Client: The target is the glutaredoxin domain of rice monothiol glutaredoxin-S5: AAEVRRAVAESPVLVVGRRGCCLIHVVKRLLQGLGVNPAVHEVAGEAALKGVVPAGGEAAALPAVFVGGKLLGGLDRLMAVHISGELVPILKKAGALW

The starting antibody Fv, numbered sequentially along each chain, is: VH: QVQLVQSGAEVKKPGASVKVSCKASGYTFTGFFIHWVRQAPGQGLEWMGYINPGSGGTSYHQNFKDRVTMTRDTSISTAYMELSRLRSDDTAVYYCARPGLGIPGGSALGIWGQGTTVTVSS VL: DIVMSQSPSSLSASVGDRVTITCKSSQSLYDSKTNDNYLAWYQQKPGKSPKLLIYWASSRASGVPDRFSGSGSGTDFTLTISSLQPEDFATYYCQQSYKGATFGQGTKLEIK

The predicted pose of the binder on its target:
Amino acid sequence: AAEVRRAVAESPVLVVGRRGCCLIHVVKRLLQGLGVNPAVHEVAGEAALKGVVPAGGEAAALPAVFVGGKLLGGLDRLMAVHISGELVPILKKAGALW
Amino acid sequence: QVQLVQSGAEVKKPGASVKVSCKASGYTFTGFFIHWVRQAPGQGLEWMGYINPGSGGTSYHQNFKDRVTMTRDTSISTAYMELSRLRSDDTAVYYCARPGLGIPGGSALGIWGQGTTVTVSS
Amino acid sequence: DIVMSQSPSSLSASVGDRVTITCKSSQSLYDSKTNDNYLAWYQQKPGKSPKLLIYWASSRASGVPDRFSGSGSGTDFTLTISSLQPEDFATYYCQQSYKGATFGQGTKLEIK
Repeated sequence: AAEVRRAVAESPVLVVGRRGCCLIHVVKRLLQGLGVNPAVHEVAGEAALKGVVPAGGEAAALPAVFVGGKLLGGLDRLMAVHISGELVPILKKAGALW
Repeated sequence: QVQLVQSGAEVKKPGASVKVSCKASGYTFTGFFIHWVRQAPGQGLEWMGYINPGSGGTSYHQNFKDRVTMTRDTSISTAYMELSRLRSDDTAVYYCARPGLGIPGGSALGIWGQGTTVTVSS
Repeated sequence: DIVMSQSPSSLSASVGDRVTITCKSSQSLYDSKTNDNYLAWYQQKPGKSPKLLIYWASSRASGVPDRFSGSGSGTDFTLTISSLQPEDFATYYCQQSYKGATFGQGTKLEIK
């Protein structure tokens, strides 16, 4: 949890994924195609997100994408905001793009 | 702690080139664009361009695009700005800067290097 | 190129005064997708690097006193210092980040 919290604070975009999960590569490739260079943090499971995401909200699933220090969501959410045309503005707001 | 530390002052003759370095620490170097801004003595700030340290992609201001080259070495978290065919009016302090984490967007440069004085004199 | 024009070029004021600096861009800095204006203000003291004060026209950067405020939208923007302190005598720059980046020419604020 402390490692993930530090990683969230050090990068404009962070992907947290279960070690060995192929979906990490899908998320990374989408972001790199936009010119974003996400940090990637591999964890054993969802317990690593405890205390990093808001309690009482929808549970975060891995892989989890953080943008500008806040949870954006998983792959489904990332794709939804990309398709809607909202992702690039969100990345610019986080300082990942100019 | 997030830092950008620049190389030391340079004295050059007209027609030479200068290469200023900007070493980043305390954050993920490839995650933020690095901008270069210069300031001639007694004058305002002049944006020169940026580099995307992950891809190496650049965007240069029109006034510099024929003479400036921005590069980086990700293995040592260092960005470079090289200005060629120097003239006396290139005498300035050259800064590197990046967006601040926690400041929304690429709308502002929150982290600045200490500046590098380049003097071009005959 | 988006041209940024600041006014005034210089001014003199006393500790405790209210000061207003304006900045005008040659085109709108408003982005309807984010509902934000891509305008920042910086303070620079002699021999020092610029310090970010305001981003997105009106948001204060961390550690910036609330006597500094930004306002405006589109092409017309204002930095206000509500009660000048001795440490506020500096040069102030606006900067657009809508397309690349460009700075205004600066406003030198001097002690009267």

Consultant: Every structure and binding outcome here comes from computed models of the complex, not from measurement.

Client: Judge the design with G to F at heavy-chain position 31, G to E at heavy-chain 106 and K to G at light-chain 33. Does binding drop?

Consultant: No, predicted binding climbs, and this becomes the working design. Heavy-chain F31 rests against target S11, P12 and A39, where glycine only grazed the surface. That may outweigh losing the backbone hydrogen bond from heavy-chain 106 to target K92 and the contact from light-chain 33 to target P89, though no edit is isolated.

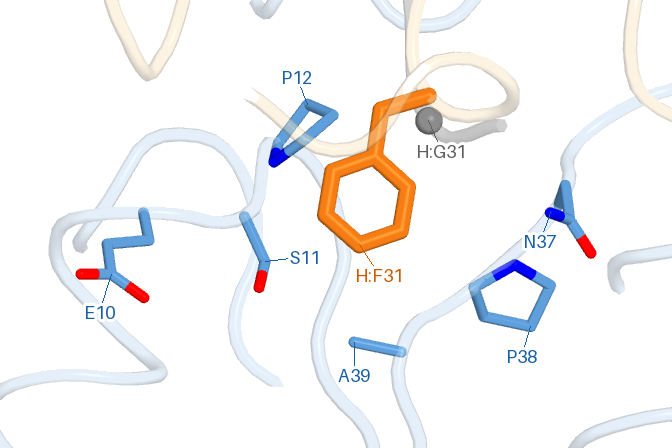
G to F at heavy-chain position 31 near target S11, P12 and A39, with the old side chain gray, the new one orange and the target blue. The close-ups each come from a single predicted structure, whose polar contacts are dashed; the text counts only contacts that most of the models share.

Client: Predict the consequence of I to D at heavy-chain position 103, G to F at heavy-chain 105, Y to W at light-chain 38 and G to F at light-chain 100.

Consultant: Probably no change in engagement, so the working design stays. Heavy-chain 105 trades a backbone hydrogen bond with target A94 for broad packing around target A9 to P12, and light-chain W38 reaches target K92. The added contact brings no net benefit.

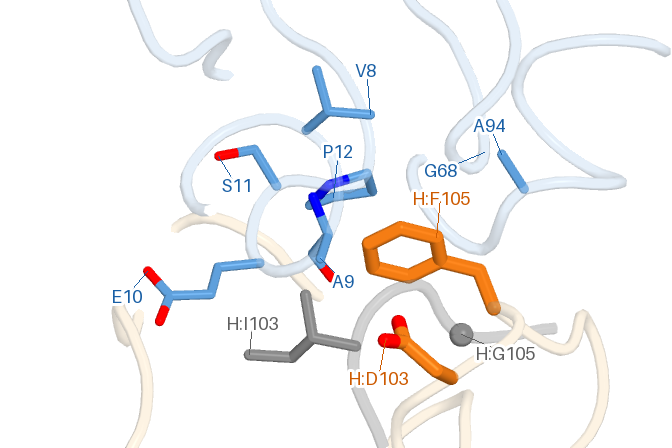
G to F at heavy-chain position 105 and I to D at 103, with target A9 to P12, G68 and A94.

Client: Does I to Q at heavy-chain position 103 lose or gain affinity?

Consultant: It gains slightly in predicted affinity and is kept. Neither residue holds a steady contact, so any effect is presumably indirect. Nearby, heavy-chain P104 now meets target G69 and heavy-chain S107 meets target K93, while heavy-chain G105 loses its bond to target A94.

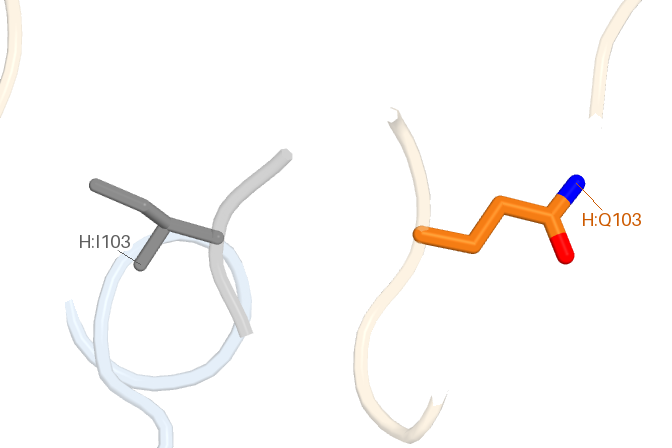
I to Q at heavy-chain position 103, with the old binder overlaid on the new pose and no target residue close enough to draw.

Client: If L to V went in at heavy-chain position 109, would the complex be more or less stable?

Consultant: Far less stable in the prediction, so leucine stays. Both residues touch target W98, but with valine, heavy-chain F33, P104 and S107 lose contacts with target L97, G69 and K93, respectively, while others form. The shorter side chain may change how the target sits.

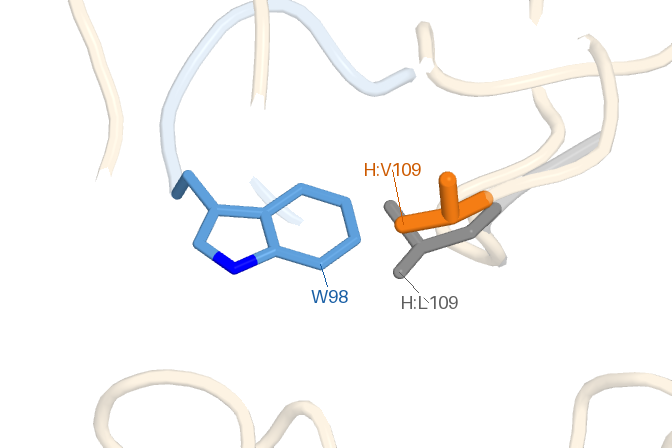
L to V at heavy-chain position 109, beside target W98.

Client: Would G to D at heavy-chain position 57, G to A at heavy-chain 100, L to I at heavy-chain 109 and K to S at light-chain 99 disrupt binding?

Consultant: Yes, modelled binding weakens, and the edits are dropped. Of these positions, only heavy-chain 109 steadily touches the target, at W98, before or after. Isoleucine branches near the backbone like valine and may fit less well, but the other edits could contribute.

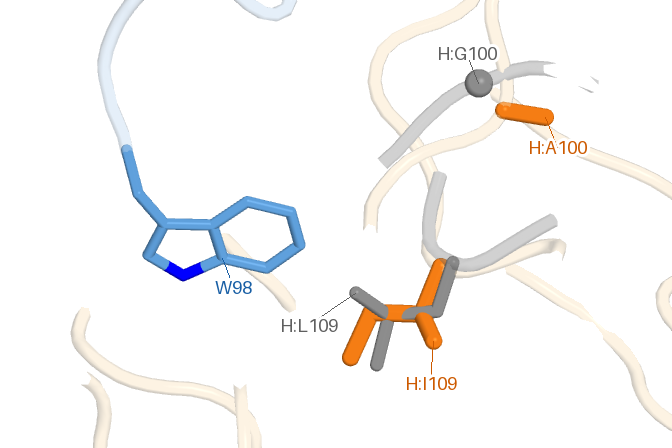
L to I at heavy-chain position 109 and G to A at 100, with target W98.

Client: Judge F to Y at heavy-chain position 31, N to Y at heavy-chain 52, P to I at heavy-chain 104 and W to D at light-chain 56. Does binding drop?

Consultant: Yes, predicted binding drops sharply, so none is kept. All four original residues make contact, including heavy-chain N52, hydrogen-bonded to the target G35 backbone, and light-chain W56, lying against target K93. The new complex is too uncertain to show which replacement matters.

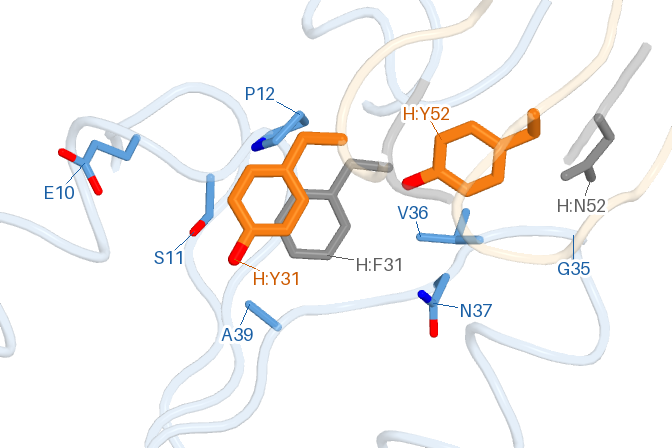
F to Y at heavy-chain position 31 and N to Y at 52, with target S11, P12, G35 and N37.

Client: What do you predict for H to V at heavy-chain position 35, Y to M at heavy-chain 50 and S to E at heavy-chain 107?

Consultant: Probably far weaker engagement, and the working design stands. Heavy-chain H35 and Y50 sit against target W98, and heavy-chain S107 against target K93. Removing rings from around the tryptophan plausibly hurts, but there is no reliable new pose to confirm it.

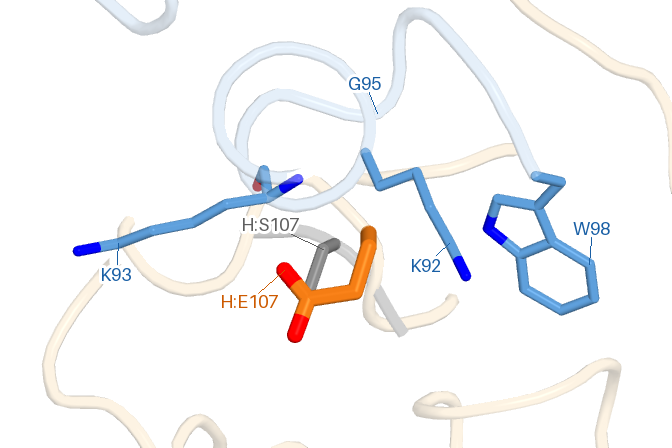
S to E at heavy-chain position 107, with target K92, K93, G95 and W98.

Client: Is affinity lost or gained with F to N at heavy-chain position 31, E to I at heavy-chain 106, D to E at light-chain 31 and G to Y at light-chain 33?

Consultant: It is predicted to rise, and all four edits enter the working design. Heavy-chain N31 swaps the ring's wider packing for hydrogen bonds to target S11 and the E10 backbone, polar partners that suit an amide. Heavy-chain I106 gains a backbone bond to target A94.

Light-chain E31 settles against target P89, which aspartate only brushed. Where glycine had no steady contact, light-chain Y33 covers target G85, E86 and P89 and hydrogen-bonds to the S84 backbone. The gain cannot be assigned to any one edit.

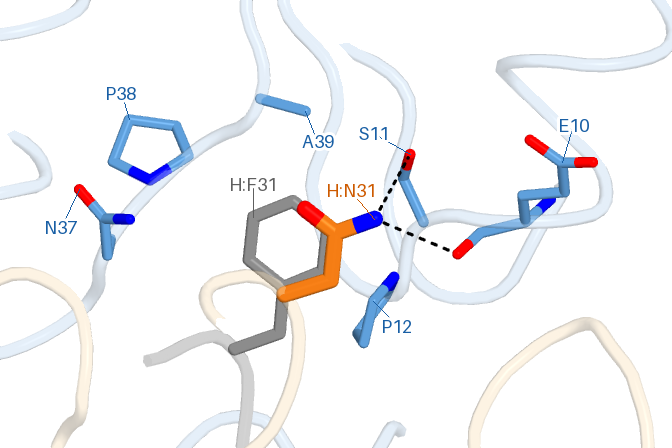
F to N at heavy-chain position 31, with target E10, S11, P12 and A39.

Client: With Q to E at heavy-chain position 103, P to Y at heavy-chain 104 and Y to G at light-chain 33, would the complex be more or less stable?

Consultant: Less stable as modelled, so these are set aside. Light-chain G33 gives up the tyrosine's hold on target S84 to E86 and P89, a plausible cause. Heavy-chain Y104 also keeps target G68 but loses G69, while heavy-chain 103 remains peripheral.

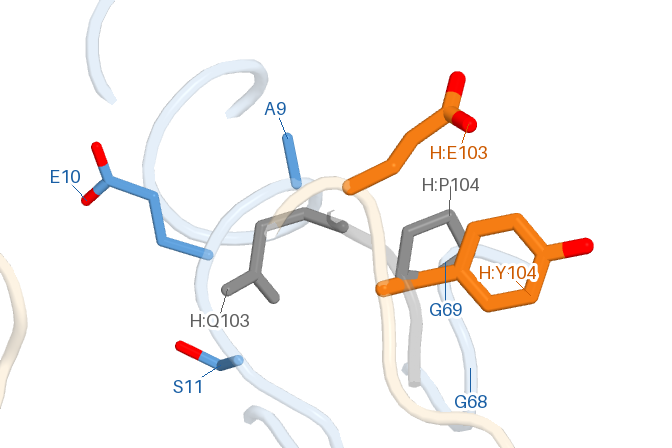
P to Y at heavy-chain position 104 and Q to E at 103, with target A9, E10, G68 and G69.

Client: Would N to G at heavy-chain position 31, Q to E at heavy-chain 103 and E to D at light-chain 31 disrupt binding?

Consultant: Yes, binding is expected to weaken, and the working design stays. Heavy-chain G31 lacks asparagine's hydrogen bonds to target E10 and S11, which may explain the decline. Heavy-chain P104 also leaves target G68 and G69, whereas light-chain D31 still reaches target P89.

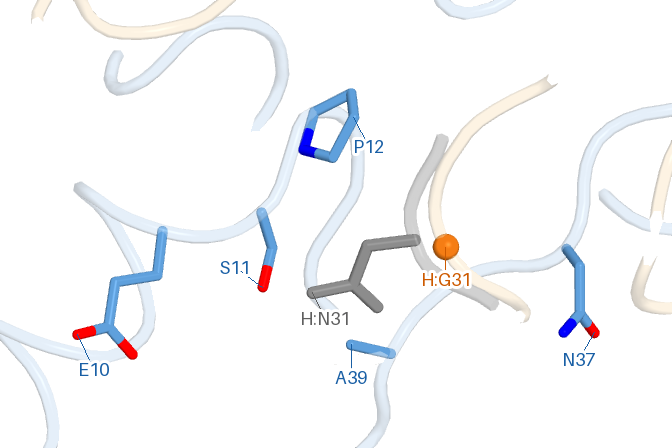
N to G at heavy-chain position 31, with target E10, S11, P12 and N37.

Client: Judge N to K at heavy-chain position 52, G to I at heavy-chain 105 and I to T at heavy-chain 106. Does binding drop?

Consultant: Yes, computed binding drops steeply, and nothing carries forward. Heavy-chain 52 and 106 lose their hydrogen bonds to the target backbone at G35 and A94. Heavy-chain I105 gains packing against target S11 and P12, but heavy-chain N31 loses its bond to that serine. The new packing apparently cannot compensate.

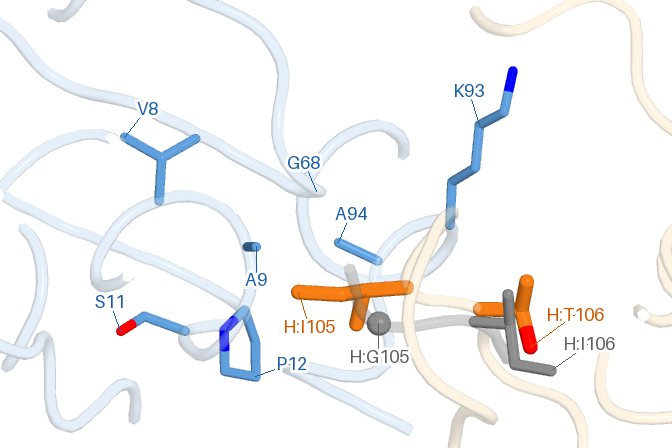
G to I at heavy-chain position 105 and I to T at 106, with target S11, P12, K93 and A94.

Client: Predict the consequence of Q to E alone at heavy-chain position 103.

Consultant: Probably no change in engagement, so glutamine remains. It only skims target A9, and glutamate only skims target G68. This suggests that the earlier designs containing this edit suffered from their other changes.

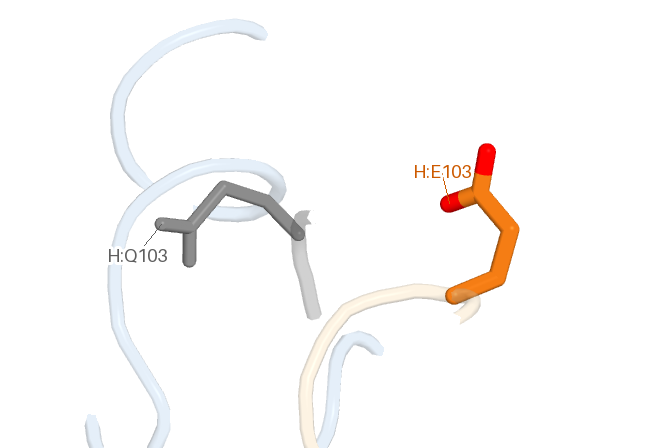
Q to E at heavy-chain position 103, with the old binder overlaid on the new pose and no target residue within drawing range.

Client: Does P to W at heavy-chain position 99 lose or gain affinity?

Consultant: It loses a great deal of predicted affinity, so proline stays. Tryptophan keeps the contact with target W98 and adds target G95 and a bond to the L97 backbone. However, heavy-chain N31 loses its bonds to target E10 and S11, suggesting that the extra bulk shifts the target.

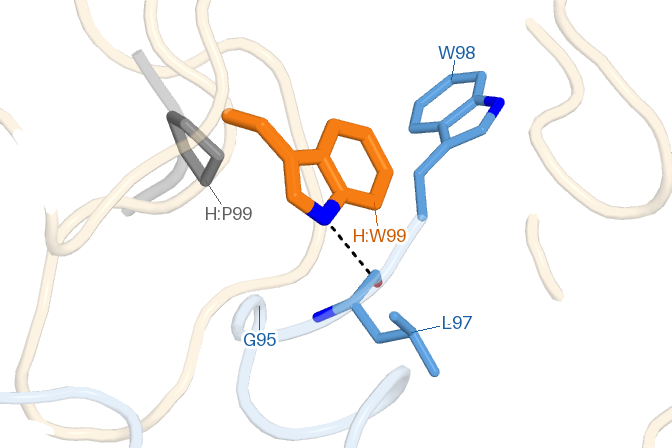
P to W at heavy-chain position 99, with target G95, L97 and W98.

Client: If Q to V went in at heavy-chain position 103, would the complex be more or less stable?

Consultant: About equally stable in the model, and the edit is not adopted. Glutamine's glancing touch on target A9 disappears, and valine finds no steady partner, consistent with a position at the interface's edge.

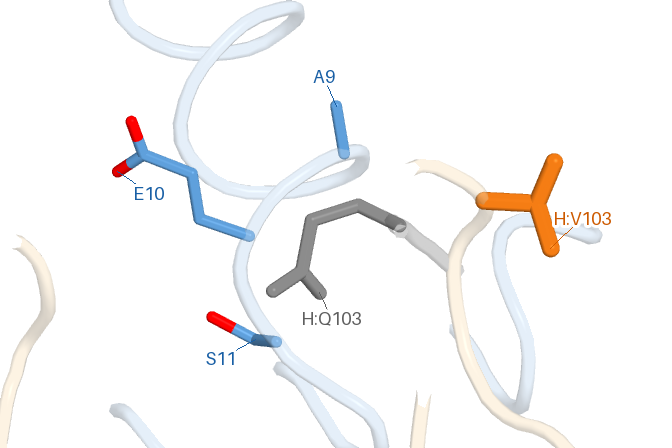
Q to V at heavy-chain position 103, with target A9, E10 and S11.

Client: Would H to Y at heavy-chain position 35, G to N at heavy-chain 54, D to E at light-chain 36 and K to Y at light-chain 99 disrupt binding?

Consultant: Yes, predicted binding is severely disrupted, and the edits are discarded. Heavy-chain H35 borders target W98, and light-chain D36 forms a salt bridge with target K93; the other two hardly reach the target. Larger residues might upset those fits, but the new pose is too uncertain to tell.

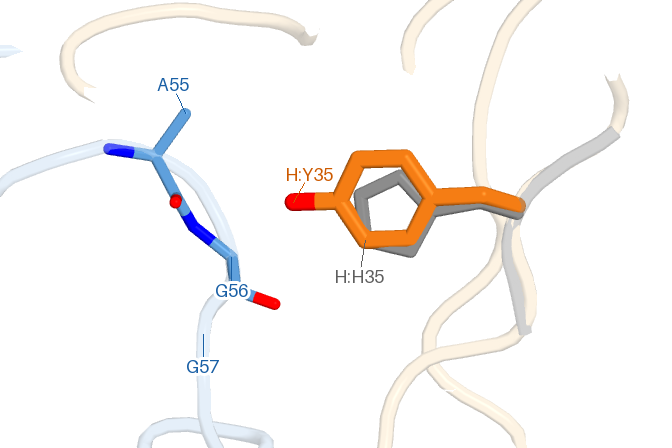
H to Y at heavy-chain position 35, with the old binder overlaid on the new pose and target A55, G56 and G57.

Client: Which design is best overall?

Consultant: The working design, predicted to bind far better than the start. It carries heavy-chain N31, Q103 and I106 with light-chain E31 and Y33: VH: QVQLVQSGAEVKKPGASVKVSCKASGYTFTNFFIHWVRQAPGQGLEWMGYINPGSGGTSYHQNFKDRVTMTRDTSISTAYMELSRLRSDDTAVYYCARPGLGQPGISALGIWGQGTTVTVSS VL: DIVMSQSPSSLSASVGDRVTITCKSSQSLYESYTNDNYLAWYQQKPGKSPKLLIYWASSRASGVPDRFSGSGSGTDFTLTISSLQPEDFATYYCQQSYKGATFGQGTKLEIK

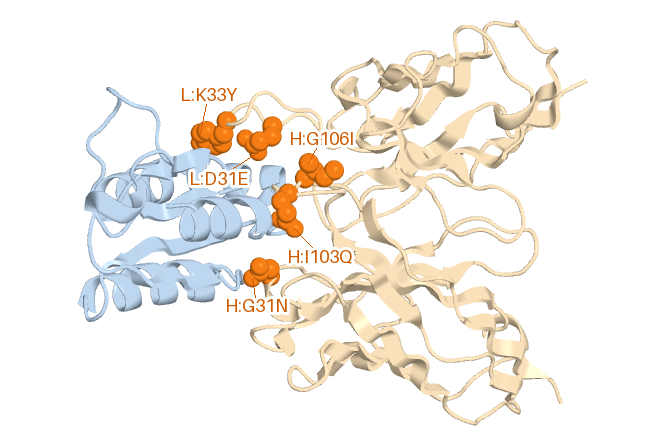
The whole final complex, target pale blue and binder pale orange, with side chains that differ from the start as orange spheres.

Client: What does this target want from a binder?

Consultant: The predictions favor a snug, ring-rich pocket for target W98, lined by heavy-chain F33, H35, Y50, P99 and L109. Around target K93, they favor the acidic light-chain D36 and the aromatic light-chain Y38 and W56.

They also appear to favor small amides at heavy-chain 31 and 52 for hydrogen bonds to target E10, S11 and G35, and tyrosine at light-chain 33 to cover target P89 and its neighbors. Heavy-chain I106 and S107 pair their backbones with target A94 and K93. These preferences rest on contacts and combined edits, so they are less certain individually.

The clearest things to avoid are shortening heavy-chain L109 to valine and enlarging heavy-chain P99 to tryptophan. Heavy-chain 103 tolerates varied side chains, and designs with bulk at heavy-chain 105 show no gain. Overall, the predictions favor adding contacts at the rim while preserving the pocket around target W98.